# Nanobody variants against a bacterial SinR family protein

Target, a bacterial SinR family protein: MSTLLISYDLNKPGQKYDDLYEKIKALGTWWHYLDSTWIVVSSLSPSQAFDRLKPALDDSDRVLVVDISGDSYSGWLPQKAWDWLRKHV

Starting nanobody, numbered sequentially along the chain: ELQLVESGGGLVQAGGSLTVSCAASGRTISTYDMGWSRQAPGKERELVAVIYSSGSAYYADTVKGRFTISRDNAKNTLYLQMNSLKPEDTAMYYCAATDEGTSDFDYWGQGTQVTVSG

Predicted starting complex, target first:
Amino acid sequence: MSTLLISYDLNKPGQKYDDLYEKIKALGTWWHYLDSTWIVVSSLSPSQAFDRLKPALDDSDRVLVVDISGDSYSGWLPQKAWDWLRKHV
Amino acid sequence: ELQLVESGGGLVQAGGSLTVSCAASGRTISTYDMGWSRQAPGKERELVAVIYSSGSAYYADTVKGRFTISRDNAKNTLYLQMNSLKPEDTAMYYCAATDEGTSDFDYWGQGTQVTVSG
Repeated sequence: MSTLLISYDLNKPGQKYDDLYEKIKALGTWWHYLDSTWIVVSSLSPSQAFDRLKPALDDSDRVLVVDISGDSYSGWLPQKAWDWLRKHV
Repeated sequence: ELQLVESGGGLVQAGGSLTVSCAASGRTISTYDMGWSRQAPGKERELVAVIYSSGSAYYADTVKGRFTISRDNAKNTLYLQMNSLKPEDTAMYYCAATDEGTSDFDYWGQGTQVTVSG
């Protein structure tokens, strides 16, 4: 299992991205407490995860998938966000 | 506060079908990710199906092709249609929901028992 960070810029703000969110959620156990950044625990590599997301994107969008397994983290988040990280990451 | 109450459980013969329902109150369910989990005696609770706020669904491999999750936002109700039931499907079935943030469910019902004989 890998911990993936997914971050994106979508070129058409306000456009409905239900398809992208659905595909991200399908990657595994997910976390979405930042507008354009998700954390997902998945069996997929970053390239495999991106391939799953690509059908929901067009060439004006920017997306990055990073494997952050084993990395330390810190921040300012609601308690539920930290609870998930402690449980799954 | 969102409250969830399951109903529709019962005894059914192997190969049969059953629908369980989850009536929600206190809040509308249209923006929630909702799901069904089940727990057999002496086993850990396992995820069965999820319906996302988008309307798409996920199914565990053990039920894929046999179970269908659905949502009726006008009735504020979640359903699980179970076909081709097996004795291994015998469990307490729990309705669950989360309104934001993670795949972990925050709200749980009390469960409804499904027993598959034969």

All structures and outcomes were computed rather than measured, with each effect judged by comparing predicted interfaces.

## Trial 1: T98->R

The binder's T98, in CDR3, hydrogen-bonded to target K80. T98->R was predicted to outperform the starting design and became the baseline. The arginine lay against target W30, while binder D99 gained a salt bridge to K80 and packing on target E22 passed from binder S56 to Y52. These gains probably outweighed having a positive charge near target K25.

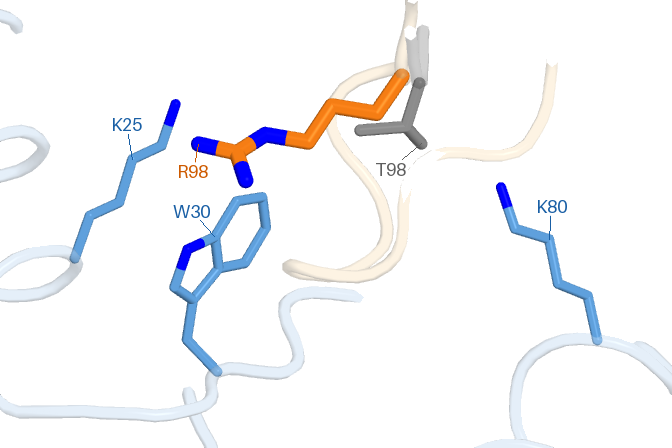
T98->R, with the old side chain in gray, the new one in orange, and target K25, W30 and K80 in blue. These views use one predicted model apiece and draw its polar contacts as dashes; the discussion ignores those that don't recur across predictions.

## Trial 2: T102->S and S103->L

In CDR3, T102 nestled against target W31, Y33 and W84, while S103 touched target T29 and W30 and hydrogen-bonded to the W30 backbone. The mutations left a much weaker predicted binder and were dropped. The variant could not be docked reliably, so any explanation, such as lost packing or crowding at the target strand, remained tentative.

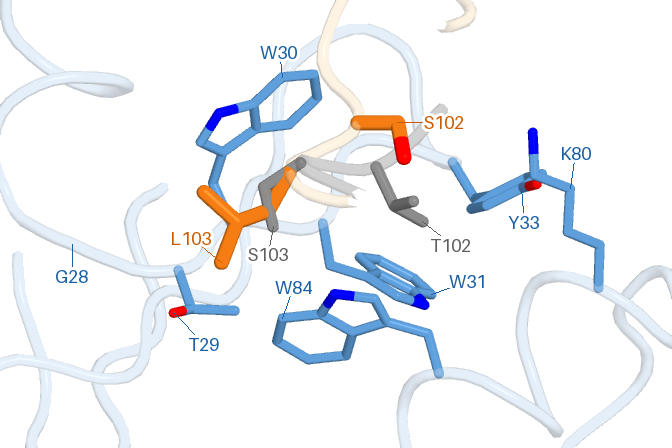
T102->S and S103->L laid onto the earlier design's pose, near target T29, W30, W31, Y33 and W84.

## Trial 3: G101->Y and T102->E

Binder G101 paired backbone to backbone with target H32, next to T102 on its aromatic patch. Predicted binding after both mutations was better than the baseline's, and both were carried forward. Y101 kept the pairing and added packing against target Y33. E102 lost target W31 but still touched Y33 and W84, hydrogen-bonded to Y33 and took over the K80 salt bridge from binder D99. Either mutation could have supplied the gain.

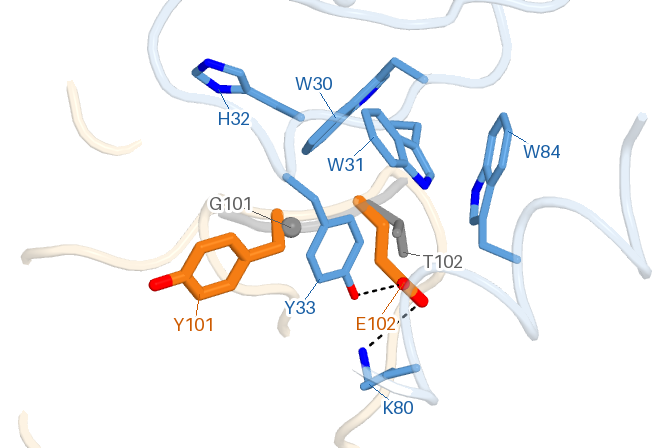
G101->Y and T102->E with target W31, H32, Y33, K80 and W84.

## Trial 4: S103->T and D104->N

Binder S103 hydrogen-bonded to target W30 and now W84, while D104 formed a salt bridge with target K87 and a hydrogen bond with H88. With this pair, predicted binding got much worse, and the baseline stood. No trustworthy binding mode emerged. Branching beside the strand or losing the negative charge may have been responsible.

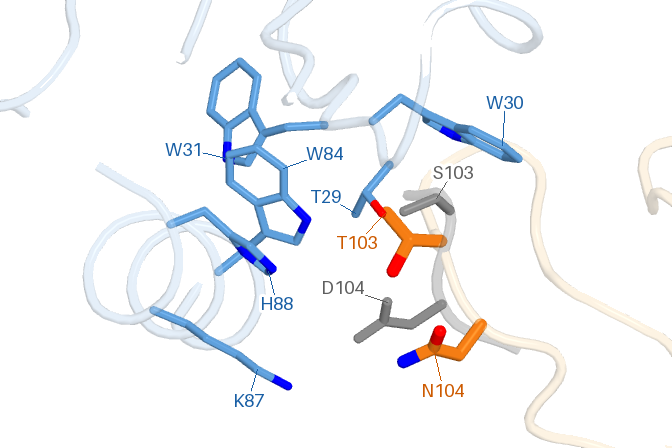
S103->T and D104->N beside target W30, W84, K87 and H88.

## Trial 5: Y101->H

Binder Y101 held the backbone of target H32 and leaned on Y33. The variant's predicted affinity was lower than the baseline's, so tyrosine stayed. Histidine preserved both interactions and even added packing on H32, so the contacts did not explain the loss.

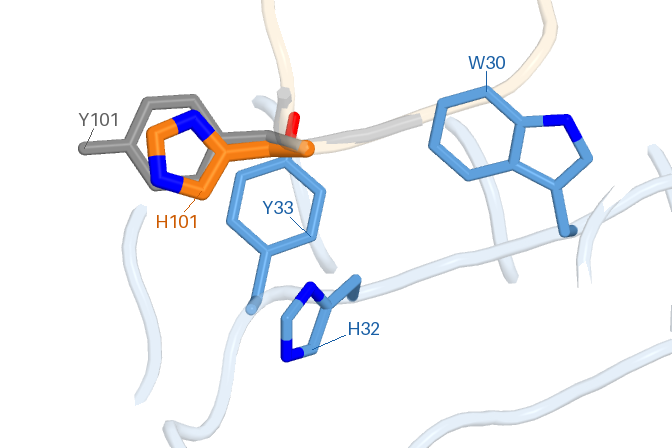
Y101->H with target W30, H32 and Y33.

## Trial 6: Y52->R

Y52, in CDR2, rested on E22 and K25 of a target helix. Y52->R was predicted to underperform the baseline by a wide margin and was discarded. Arginine formed a salt bridge with E22 but sat close to the like-charged K25. Binder S54 lost target D18 and E22, and binder E102 lost its bridge to K80. Repulsion and these losses likely outweighed the new contacts.

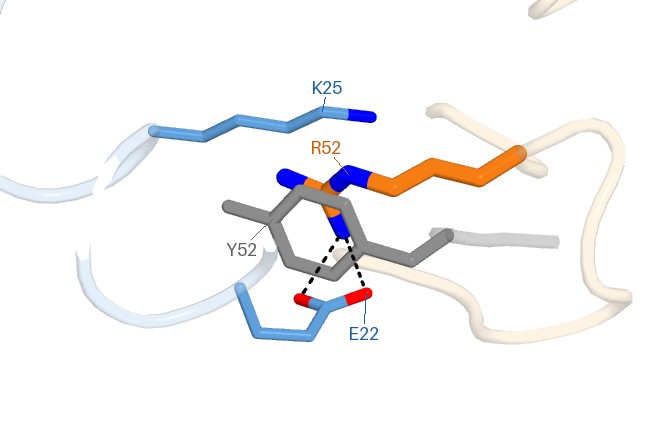
Y52->R beside target E22 and K25.

## Trial 7: Y101->R

Binder Y101, in contact with target H32 and Y33, was next changed to arginine. This left a weaker predicted binder and was not kept. The backbone bond and Y33 packing both survived. As with histidine, the contacts gave no clear cause, though tyrosine's ring may fit Y33 better.

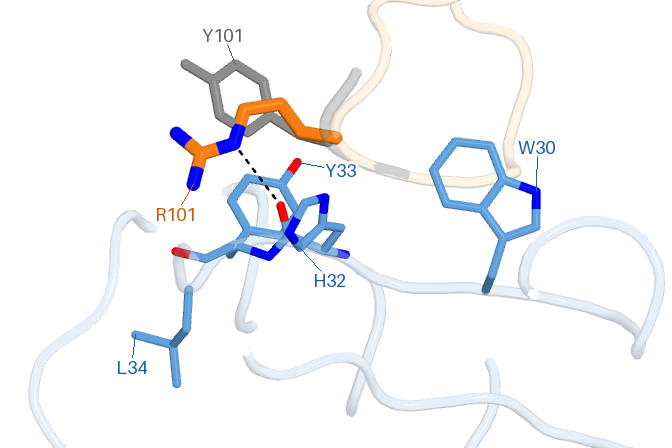
Y101->R with target W30, H32, Y33 and L34.

## Trial 8: D33->Y

The binder's D33, in CDR1, formed a salt bridge with target K25. Predicted binding after D33->Y was far worse than that of the baseline, which was retained. The model found no convincing placement for this variant. A bulky, neutral ring could not replace the charge pair and may also have crowded the site.

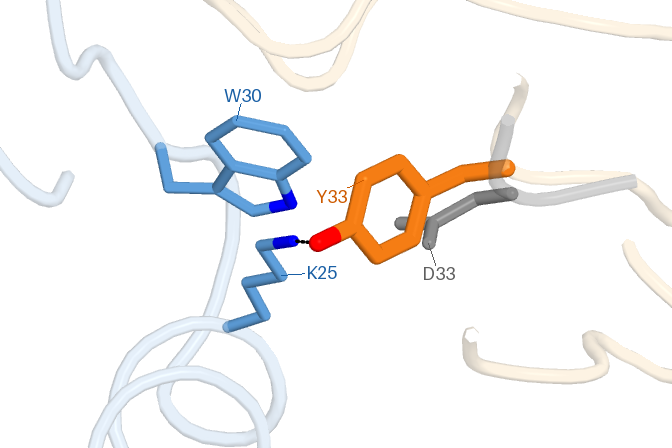
Binder D33->Y near target K25 and W30.

## Trial 9: E100->P and Y101->G

Binder E100 only grazed target W30 and H32, while Y101 engaged H32 and Y33. Here predicted binding got much worse, and neither mutation was kept. P100 brushed W30, and G101 kept the backbone bond but lost the Y33 packing. Farther away, binder D33 and Y52 lost their hold on the target helix, suggesting that altered loop geometry had shifted the binder.

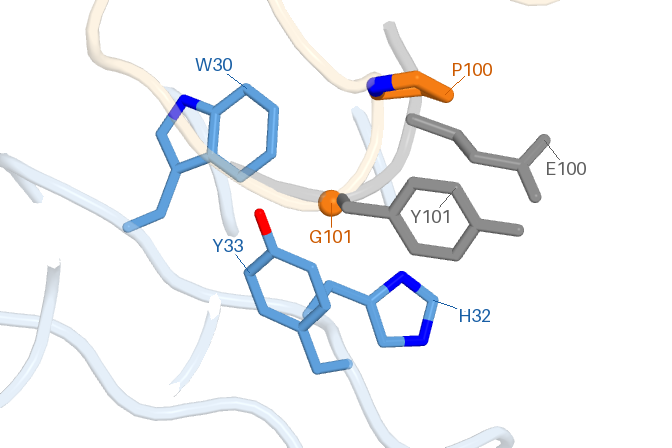
E100->P and Y101->G with target W30, H32 and Y33.

## Trial 10: R98->A

Binder R98 lay against target W30. Predicted affinity was lower with alanine, so arginine stayed. A98 made no lasting contact, binder Y52 and S54 lost some packing on the helix, and target K80 switched from binder E102 to D99. The long side chain probably helped seat the surrounding interface.

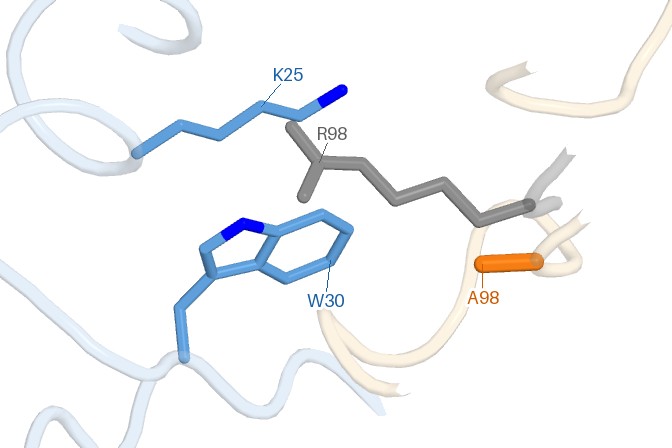
R98->A near target K25 and W30.

## Trial 11: Y101->H and E102->I

Binder Y101 contacted target H32 and Y33, and E102 contacted target Y33, K80 and W84. The pair was predicted to underperform the baseline and was set aside. H101 kept the tyrosine's contacts. I102 packed on Y33 and W84 without the polar bonds, leaving K80 to binder D99. Since histidine had been unfavorable alone, isoleucine was not necessarily at fault.

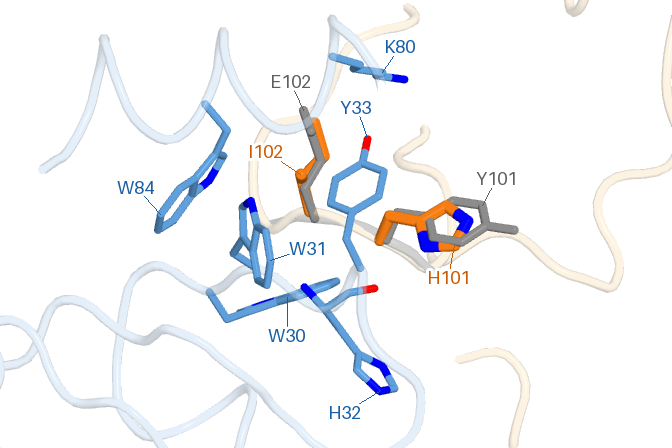
Y101->H and E102->I with target H32, Y33, K80 and W84.

## Trial 12: E102->L and S103->M

Binder E102 made polar contacts with target Y33 and K80, and S103 with target W30 and W84. The mutations left a far weaker predicted binder and were dropped. L102 packed against W31, Y33 and W84, and M103 against T29 and W30, but those polar contacts vanished. Binder D104 also lost target K87 and H88. Methionine may have pushed the loop off the strand, though its effect was not isolated.

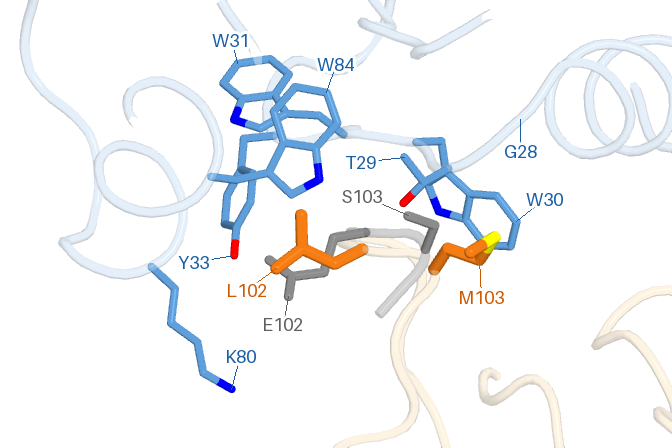
E102->L and S103->M among target T29, W30, W31, Y33, K80 and W84.

## Trial 13: D33->N, S56->R and E102->S

Binder D33 paired with target K25, S56 in CDR2 hydrogen-bonded to target E22, and E102 engaged target Y33, K80 and W84. Predicted binding was far worse than the baseline's, and all three mutations were discarded. N33 and R56 hardly reached the target, S102 kept only W84, and binder S54 lost the helix. The cost was plausibly spread over several sites.

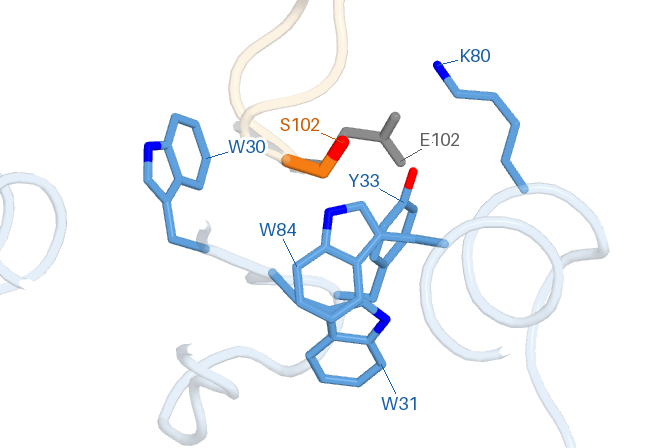
E102->S with target W31, Y33, K80 and W84.

## Trial 14: S56->H and Y101->N

Binder S56 hydrogen-bonded to target E22, and Y101 met target H32 and Y33. With these mutations, predicted binding got worse, and the baseline held. Both replacements kept the old contacts, with H56 adding packing on E22 and N101 another bond to the H32 backbone. Target K80 traded binder E102 for D99, but nothing clearly accounted for the decline.

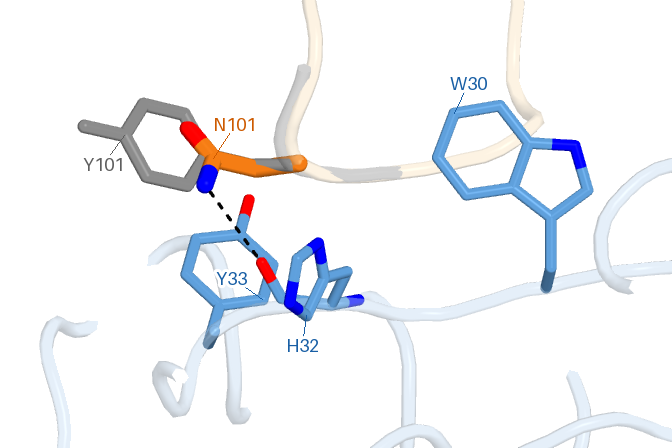
Y101->N beside target W30, H32 and Y33.

## Trial 15: R98->L

Binder R98, resting on target W30, was changed to leucine. Predicted affinity was much lower, and arginine was retained. The complex could not be modelled with confidence. Leucine fared worse than alanine had, suggesting that a branched, nonpolar side chain fitted poorly here.

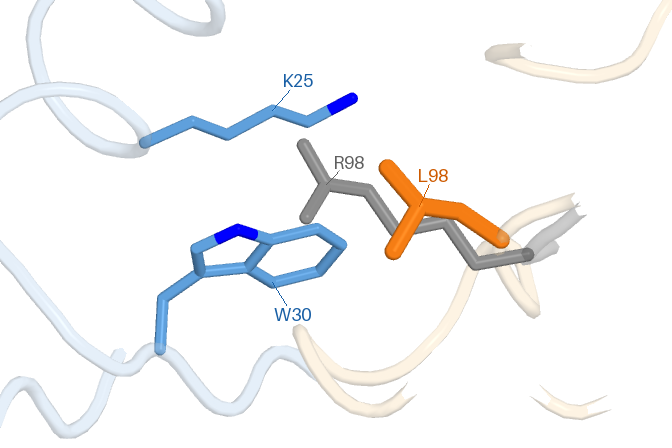
R98->L near target K25 and W30.

## Trial 16: Y52->E, S56->N and D104->L

Binder Y52 touched target E22 and K25, S56 bonded to E22, and D104 held target K87 and H88. The set was predicted to underperform the baseline badly and was dropped. Its position on the target was uncertain. Placing an acid near E22 and removing one from K87 were both plausible causes.

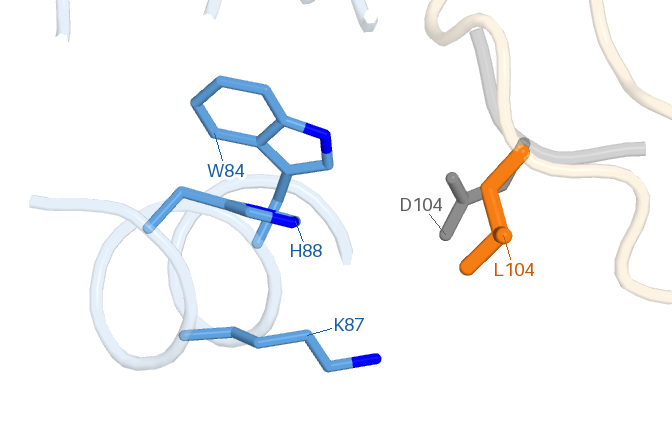
D104->L with target W84, K87 and H88.

## Trial 17: Y52->F, E102->T and D106->E

Binder Y52 lay on target E22 and K25. E102 touched target Y33 and W84 and, like D106 in the same loop, formed a salt bridge with target K80. The mutations left a stronger predicted binder, which became the baseline. F52 kept the helix packing and E106 the salt bridge. T102, the starting residue, gave up glutamate's polar bonds but regained target W31. A better fit to the aromatic patch may have helped, although no single mutation could be credited.

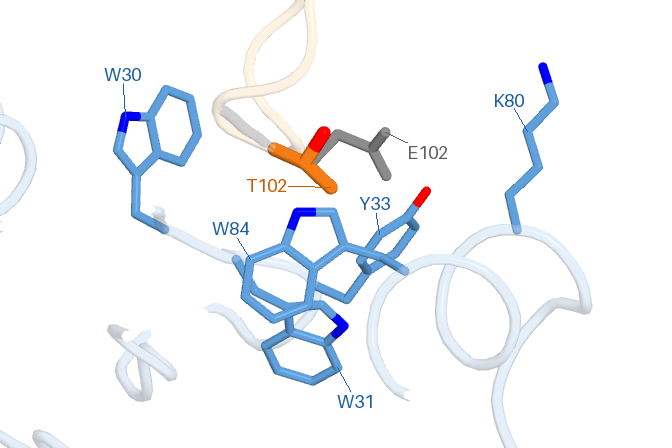
E102->T with target W31, Y33, K80 and W84.

## What this target wants from a binder

The best design came from trial 17: ELQLVESGGGLVQAGGSLTVSCAASGRTISTYDMGWSRQAPGKERELVAVIFSSGSAYYADTVKGRFTISRDNAKNTLYLQMNSLKPEDTAMYYCAARDEYTSDFEYWGQGTQVTVSG

It differed from the start by Y52->F, T98->R, G101->Y and D106->E and was predicted to bind far better, with moderate confidence in the modelled interface.

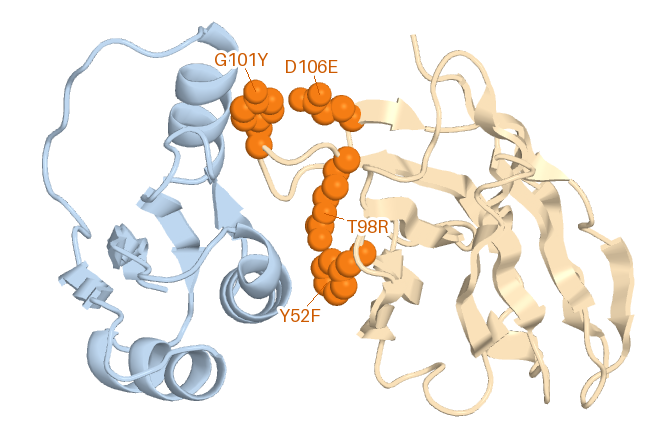
The final complex, with the target in pale blue, the binder in pale orange and side chains that differ from the start as orange spheres.

The predictions favored a CDR3 that paired with the backbone of target W30 and H32 and covered the nearby aromatic residues. That meant arginine at binder position 98 against W30, tyrosine at 101 against Y33, threonine at 102 among W31, Y33 and W84, and a small serine at 103. Around this core, they favored acids at binder positions 33, 104 and 106, facing target K25, K87 and K80 respectively. In CDR2, an aromatic ring at 52 and serines at 54 and 56 suited the helix around target E22. The evidence for 56, 102, 103, 104 and 106 came only from combined mutations, and 54 was never varied.

The predictions disfavored arginine at 52, alanine or leucine at 98, every tested replacement of Y101, and variants that enlarged S103 or removed the acid at 33 or 104. Extra contacts alone did not ensure better predicted binding.